# Mutating a helical minibinder against 2-iminobutanoate/2-iminopropanoate deaminase

The starting design is a 93-residue minibinder that lays its second and third helices across a surface of 2-iminobutanoate/2-iminopropanoate deaminase made mostly of loops. All structures here are computer models, and binding effects are predicted from them rather than measured.

Target sequence: MASLVRRIICTTKAPAAIGPYSQAVVVEKTMYISGQLGMDPASGQLVSGGVLEEAKQALKNMGEILKAAGCNYSNVVKTTVLLADMNDFTGVNEVYKQVFQDNFPARAAYQVAKLPKEGRIEIEAIAVVGSIVDATSAL

Starting binder sequence: SMSEAEKRKRYKELYKEFKKQLKVLVAESVKKGPTQDEFEEELRRAFRRFAKENEDAEMDIRFLEKLEQLLWKALLEFLKLRAKANGGGGASQ

Folding the sequences together gives this model.
């Protein structure tokens, strides 16, 4: 039986993983990205300004993790958006659309009882490492 | 550019240095009594500062992950020592 290679992704430009987890893990071409809070990697604190500012920072942190693997947001094929309050979803979508454009990732979004650090949002993702060519509609 | 032997030696020295810094940080933090969240903030600041101060070492991903694991160990040690300091009279385990 052939073994699969597991690659751990780690960058100092995203919040350090303190606990039994990695910022991201790559197996073959699939990249699994830990949920990102709106945490400033330098201070280790949630950014101020509420859920929209936390969303911007969470996506920025995800972007740095993607970059460390040689990827960007267009490599993301799945996201999960965890919210402290589902009433924030419409505003979060406007921030989300600034980084995920045409051919949006598959997505789940839902409200949770509590997020770490009393955060307002956490976003996790799955990406595919390498060049992606979008299928054209022949029909 | 550094040979593999020089790089290995540099990384070993950096690892020892960071481990020492974290031991000091744990001891100081137990005395100050921060929350777990506050201590995690201190750990992240220490990691980012250490990486910036040693950016000329061009630390690779595997080495950064090893340093990151030291943060987890430091958190566990802090929580252990904090529990001992706060509840030393509560004997049962």
């Amino acid at each position: 039986m052939a073994s699969l290679v597991r690659r751990i992704i780690c960058t100092t430009k995203a919040p350090a993983a303190i606990g039994p987890y990695s910022q991201a893990v790559v197996v073959e071409k699939t990249m699994y990205i830990s949920g990102q809070l709106g945490m400033d990697p330098a201070s280790g604190q949630l950014v101020s300004g509420g859920v929209l500012e936390e969303a911007k920072q969470a996506l920025k942190n995800m972007g740095e993790i993607l970059k460390a693997a040689g990827c960007n947001y267009s490599n993301v094929v799945k996201t999960t958006v965890l919210l402290a309050d589902m009433n924030d979803f419409t505003g979060v979508n406007e921030v989300y659309k600034q980084v995920f454009q045409d051919n949006f990732p598959a997505r789940a979004a839902y409200q949770v009882a509590k997020l770490p650090k009393e955060g307002r949002i956490e976003i996790e993702a799955i990406a595919v490492v390498g060049s992606i060519v979008d299928a054209t509609s022949a029909l | 550019s550094m040979s593999e032997a020089e790089k290995r030696k540099r990384y070993k020295e950096l690892y020892k240095e960071f481990k020492k810094q974290l031991k000091v940080l744990v001891a100081e933090s137990v005395k100050k009594g921060p929350t777990q969240d506050e201590f995690e903030e201190e750990l992240r600041r220490a990691f980012r500062r250490f990486a910036k101060e040693n950016e000329d070492a061009e630390m690779d991903i595997r080495f950064l992950e090893k340093l990151e694991q030291l943060l987890w160990k430091a958190l566990l040690e802090f929580l252990k020592l904090r529990a001992k300091a706060n509840g030393g009279g509560g004997a049962s385990q």

On binder helix 2, D37 and E40 form salt bridges with target K117, while R44 and R45 hydrogen-bond to the target backbone at A16 and S43. Helix 3 runs past target I8, I9 and C10, and its E68 bonds to the backbone of target A17. Binder L43, R44, L71 and L75 gather around target I18.

Each variant mutates the template, meaning the best binder so far.

## 1. E65D

E65D is predicted to be neutral. The shorter acid still touches target I8, although binder L64 loses contact with target C10. The template keeps glutamate.

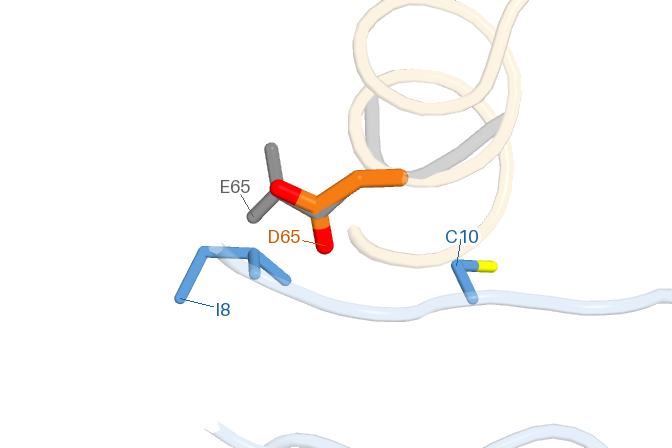
E65D beside target I8 and C10, with the old side chain gray, the new one orange and target residues blue. These views use one predicted model apiece and draw its polar contacts as dashes; the text goes by what most predictions agree on, which may be fewer bonds.

## 2. R44Y and W72N

Together, R44Y and W72N rank far lower. Tyrosine preserves the bond to target A16 and adds contact with P15, but binder R45 loses its bond to target S43. Asparagine at 72 reaches target G19 but no longer P20. Losing an aromatic ring against proline could be costly, though neither mutation is tested alone.

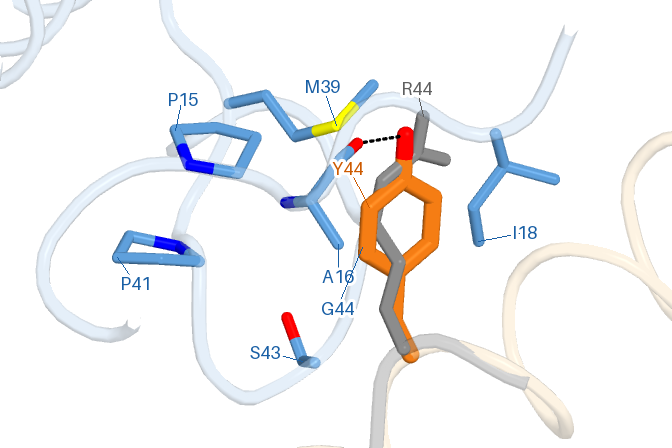
R44Y among target P15, A16, I18, M39 and G44.

## 3. R48Q

R48Q is predicted to be beneficial and enters the template. Arginine rests against target T12 and A42, whereas glutamine hydrogen-bonds to the T12 backbone and touches P41 and A42. The shorter, uncharged amide may be better placed to engage both target loops.

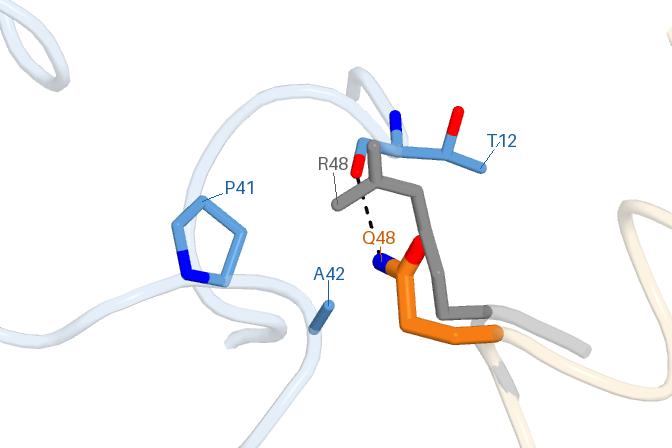
R48Q with target T12, P41 and A42.

## 4. E58G and K84A

The pair E58G and K84A leaves the ranking about the same and is not kept. Position 58 lies in a binder loop and 84 in helix 3, and neither makes lasting contact with the target before or after mutation.

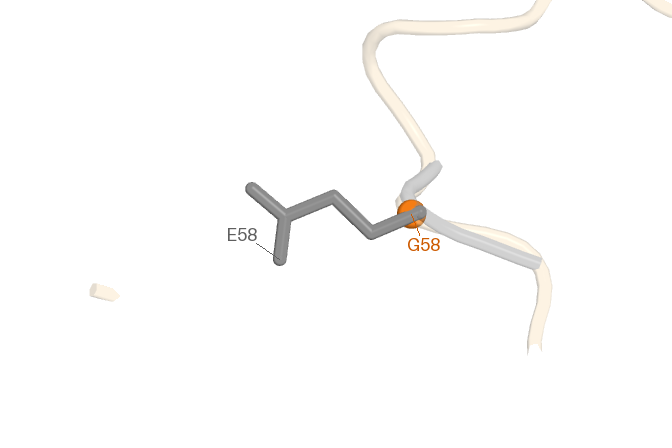
E58G, with no target residue near enough to show.

## 5. R44Q and E65H

Combining R44Q with E65H is expected to help, and both are carried forward. Glutamine retains the bond to target A16 and the packing against I18, M39 and G44, while adding P15. Histidine stays against target I8.

Binder D37 and E40 recover salt bridges to target K117 that had lapsed in the template, while binder E41 gives one up. Contacts from binder Q48 to target A42 and binder E68 to target C10 also disappear. Removing a positive charge may favor the acids' pairing with lysine, but the mutations' contributions cannot be separated.

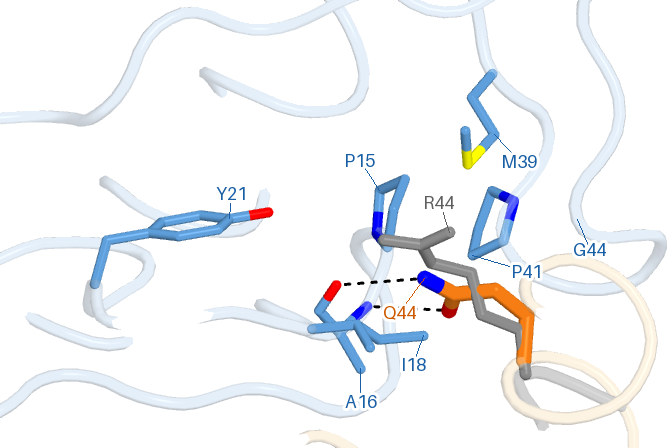
R44Q surrounded by target P15, A16, I18, M39 and G44.

## 6. R45I

R45I ranks about level with the template, which stays unchanged. Isoleucine still touches target S43 but cannot supply arginine's hydrogen bond, and binder Q44 loses contact with target M39. Neither interaction appears essential.

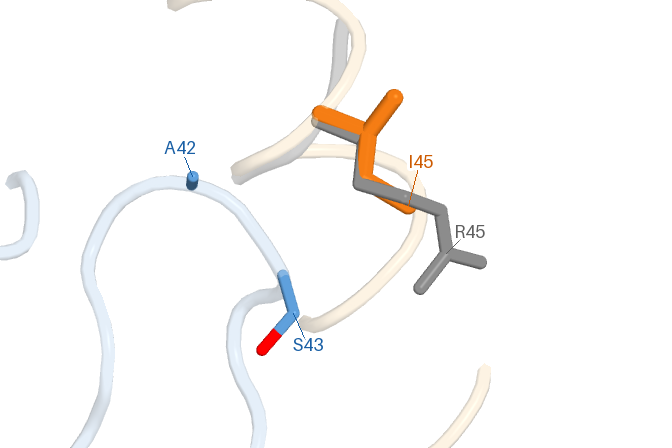
R45I next to target A42 and S43.

## 7. Q44N

Q44N is predicted to be deleterious. Asparagine keeps the bond to target A16 and gains one to the P41 backbone, yet it stops packing against P15, A16, I18 and M39. Binder D37 and E41 also lose some packing. The side chain is one carbon shorter, and the extra bond apparently cannot compensate for filling the site less well.

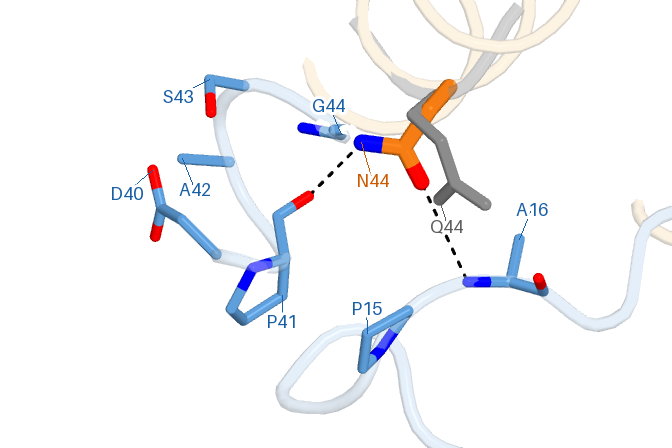
Q44N near target P15, A16, P41 and G44.

## 8. R45M

R45M is expected to make little difference, so arginine stays. Like isoleucine, methionine lies against target S43 without bonding to its backbone, again suggesting that this bond is dispensable.

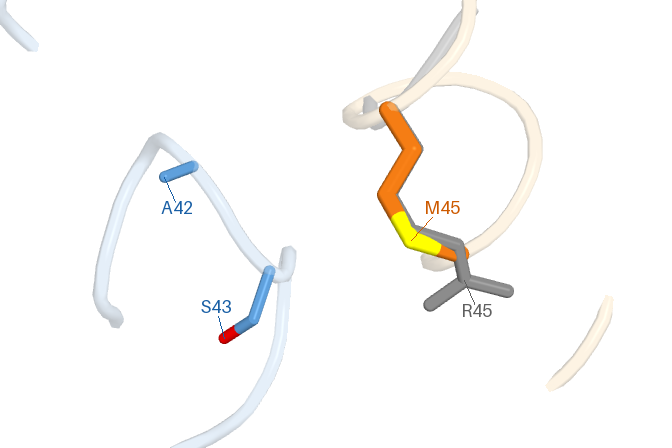
R45M alongside target A42 and S43.

## 9. Q44P and E68Q

The variant carrying Q44P and E68Q ranks far lower. Proline loses the bond to target A16 and touches only I18 and G44, while binder L75 parts from target I18. Glutamine at 68 keeps the bond to target A17 and shifts some packing from A17 to C10. Proline, which also tends to disrupt helices, is the likelier cause, although this pair cannot establish that.

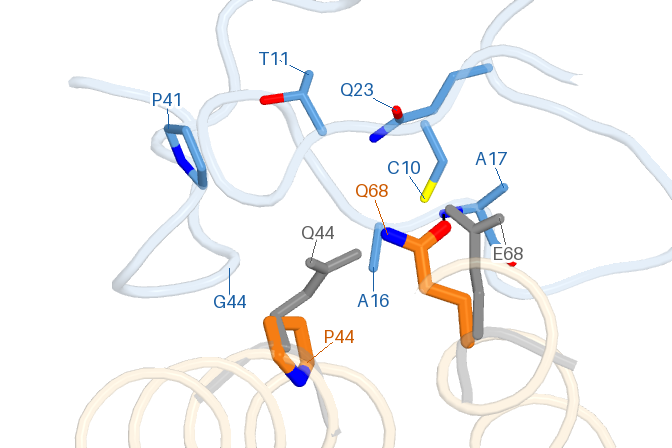
Q44P and E68Q with target C10, A16, A17, P41 and G44.

## 10. E41A and I61A

With E41A and I61A, the design ranks higher and becomes the template. Alanine at 41 gives up the bond and packing with target Q45 but stays against G44. Alanine at 61 keeps target I9 and adds C10. Binder H65 now reaches target S22, and binder E68 regains target C10. Smaller side chains may let the helices settle closer, though either mutation could be responsible.

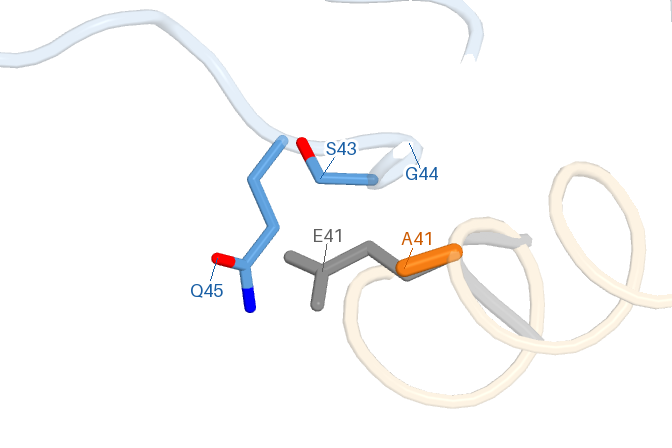
E41A facing target S43, G44 and Q45.

## 11. F47L

The predicted effect of F47L is neutral, and it is not adopted. Phenylalanine covers target T12 and A16, whereas leucine only grazes A16. Binder W72 gains contact with target I18, which may offset the loss.

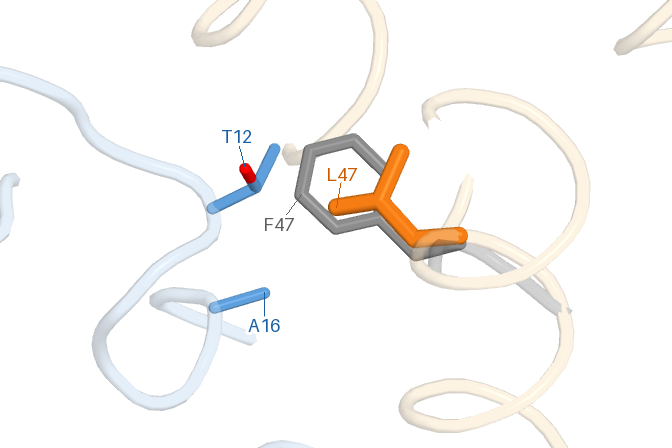
F47L beside target T12 and A16.

## 12. Q48M and E68N

Introducing Q48M and E68N scarcely moves the ranking, so the template stands. Methionine touches target T12 and P41 without the T12 hydrogen bond. Asparagine loses target C10 and A17, including the backbone bond, and keeps only A16. Binder Q44 trades target I18 and M39 for packing and a bond at P41. The contacts do not clearly explain why so many losses are tolerated.

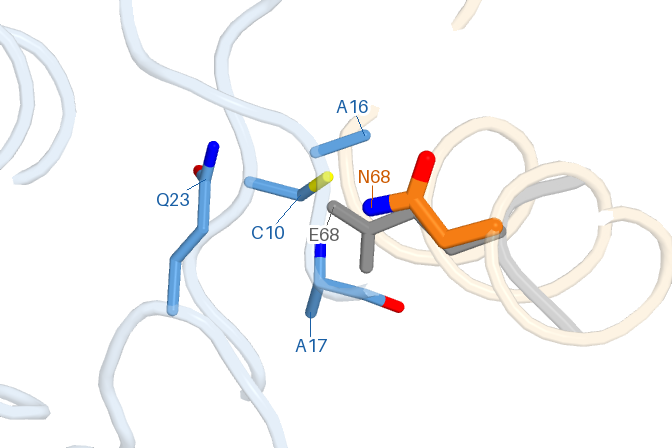
E68N near target C10, A16, A17 and Q23.

## 13. L43Y and H65W

L43Y with H65W is expected to hurt badly. Leucine at 43 sits against target I18, but tyrosine finds no consistent partner. Tryptophan maintains contact with target I8 and S22 and even adds a hydrogen bond to S22. The lost hydrophobic contact is a plausible cause, though extra bulk at either position could contribute.

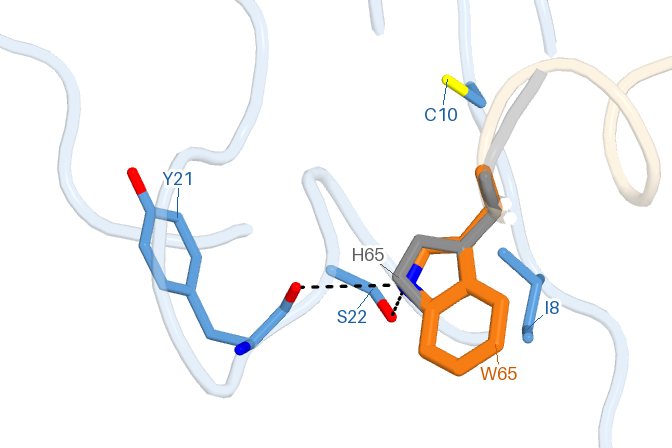
H65W with target I8, C10, Y21 and S22.

## 14. Q44W and L64M

Q44W plus L64M is predicted to be strongly deleterious. Tryptophan adds contact with target P41 but loses the A16 bond, and methionine keeps target C10 but loses T12. Binder L43, R45 and Q48 all lose packing, even as binder Q48 and Q69 gain bonds to the target backbone. The large ring may displace its neighbors, but its effect is not isolated.

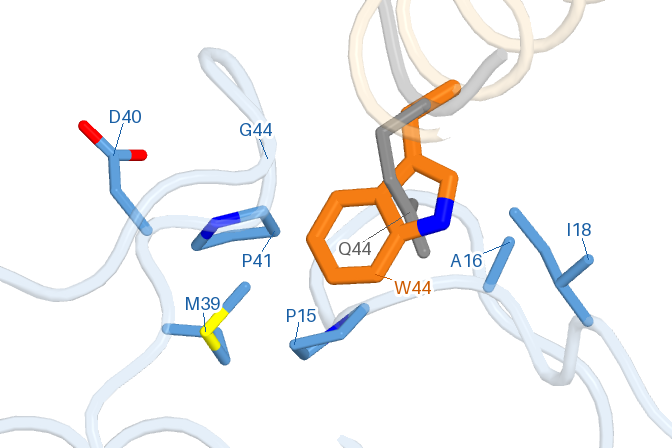
Q44W among target P15, A16, I18, M39 and P41.

## 15. L43D and R45Y

The combination of L43D and R45Y ranks lower. Aspartate still touches target I18, placing a charge against a hydrophobic side chain. Tyrosine leaves target S43 and merely brushes A42, while binder Q44 loses target M39. Since position 45 tolerates other replacements, aspartate is the stronger suspect.

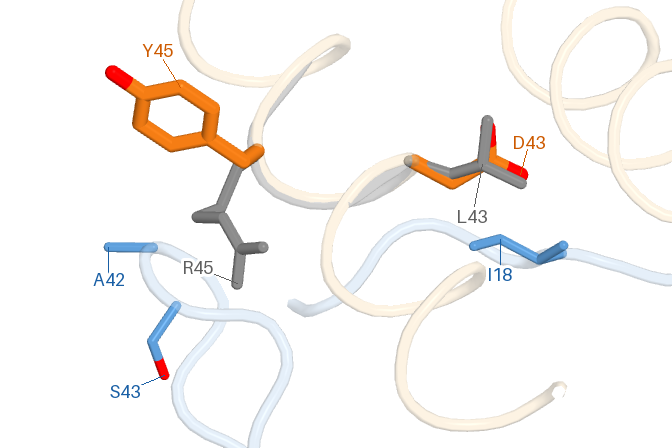
R45Y and L43D with target I18, A42 and S43.

## 16. A41S

A41S is predicted to be neutral, and alanine remains. Serine keeps the packing against target G44 and adds a bond to its backbone, suggesting that small size matters more here than hydrogen bonding.

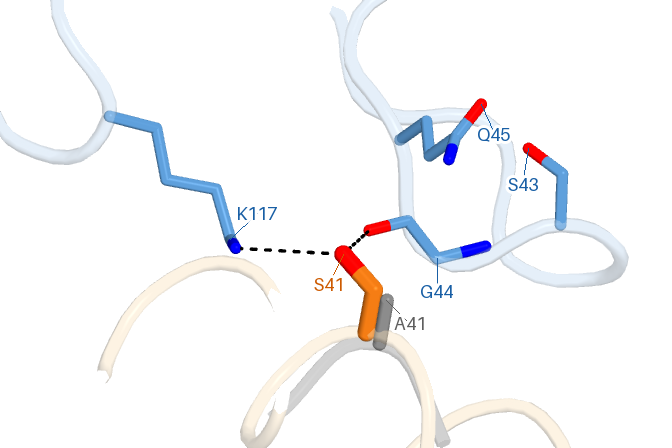
A41S near target S43, G44, Q45 and K117.

## 17. Q48F

Q48F ranks alongside the template and is not carried forward. Phenylalanine loses the bond to target T12 but touches A42 as well as P41, so broader packing may substitute for the polar contact.

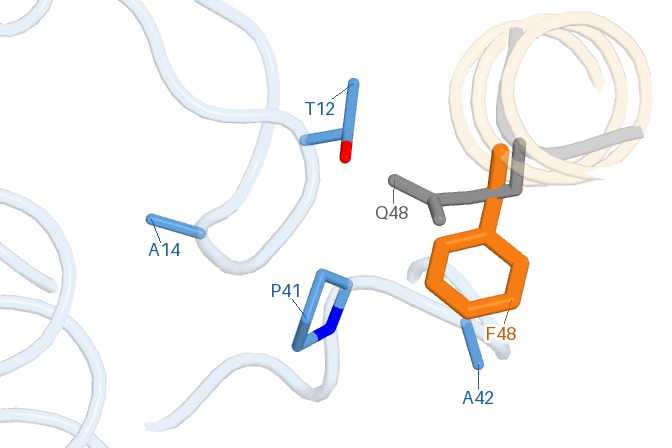
Q48F beside target T12, A14, P41 and A42.

## The final design and what the target wants

The best design carries E41A, R44Q, R48Q, I61A and E65H. It ranks far higher than the start, and its interface is predicted with confidence.

Final binder sequence: SMSEAEKRKRYKELYKEFKKQLKVLVAESVKKGPTQDEFEAELQRAFQRFAKENEDAEMDARFLHKLEQLLWKALLEFLKLRAKANGGGGASQ

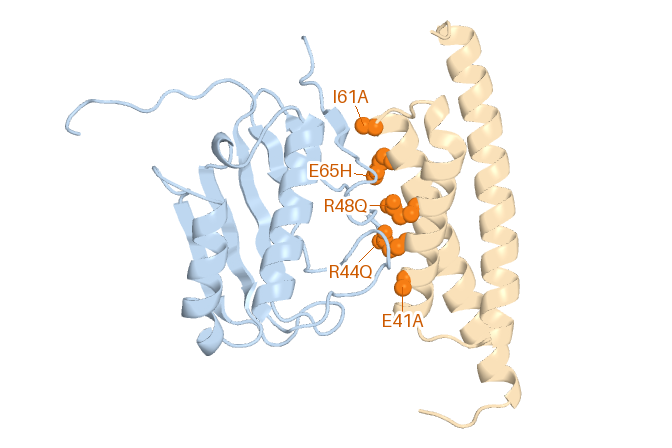
The final complex, with the target pale blue, the binder pale orange and side chains that differ from the start as orange spheres.

The predictions favor a hydrophobic surround for target I18, supplied by binder L43, L71 and L75, with binder W72 covering target G19 and P20. At binder position 44 they favor glutamine, which bridges two target loops and bonds to the A16 backbone. Asparagine appears too short, and variants containing proline, tyrosine or tryptophan there rank far lower, each with a second mutation. Paired mutations likewise argue against tyrosine or aspartate at binder position 43 and asparagine at 72.

Around this center, the favored binder has glutamine rather than arginine at 48, although phenylalanine does about as well. It has small residues at 41 and 61, histidine at 65 in combination with Q44, and acids at 37 and 40 facing target K117. Binder positions 45 and 47 tolerate hydrophobic replacements. Overall, the predictions reward side chains that fit the available space more consistently than they reward extra hydrogen bonds.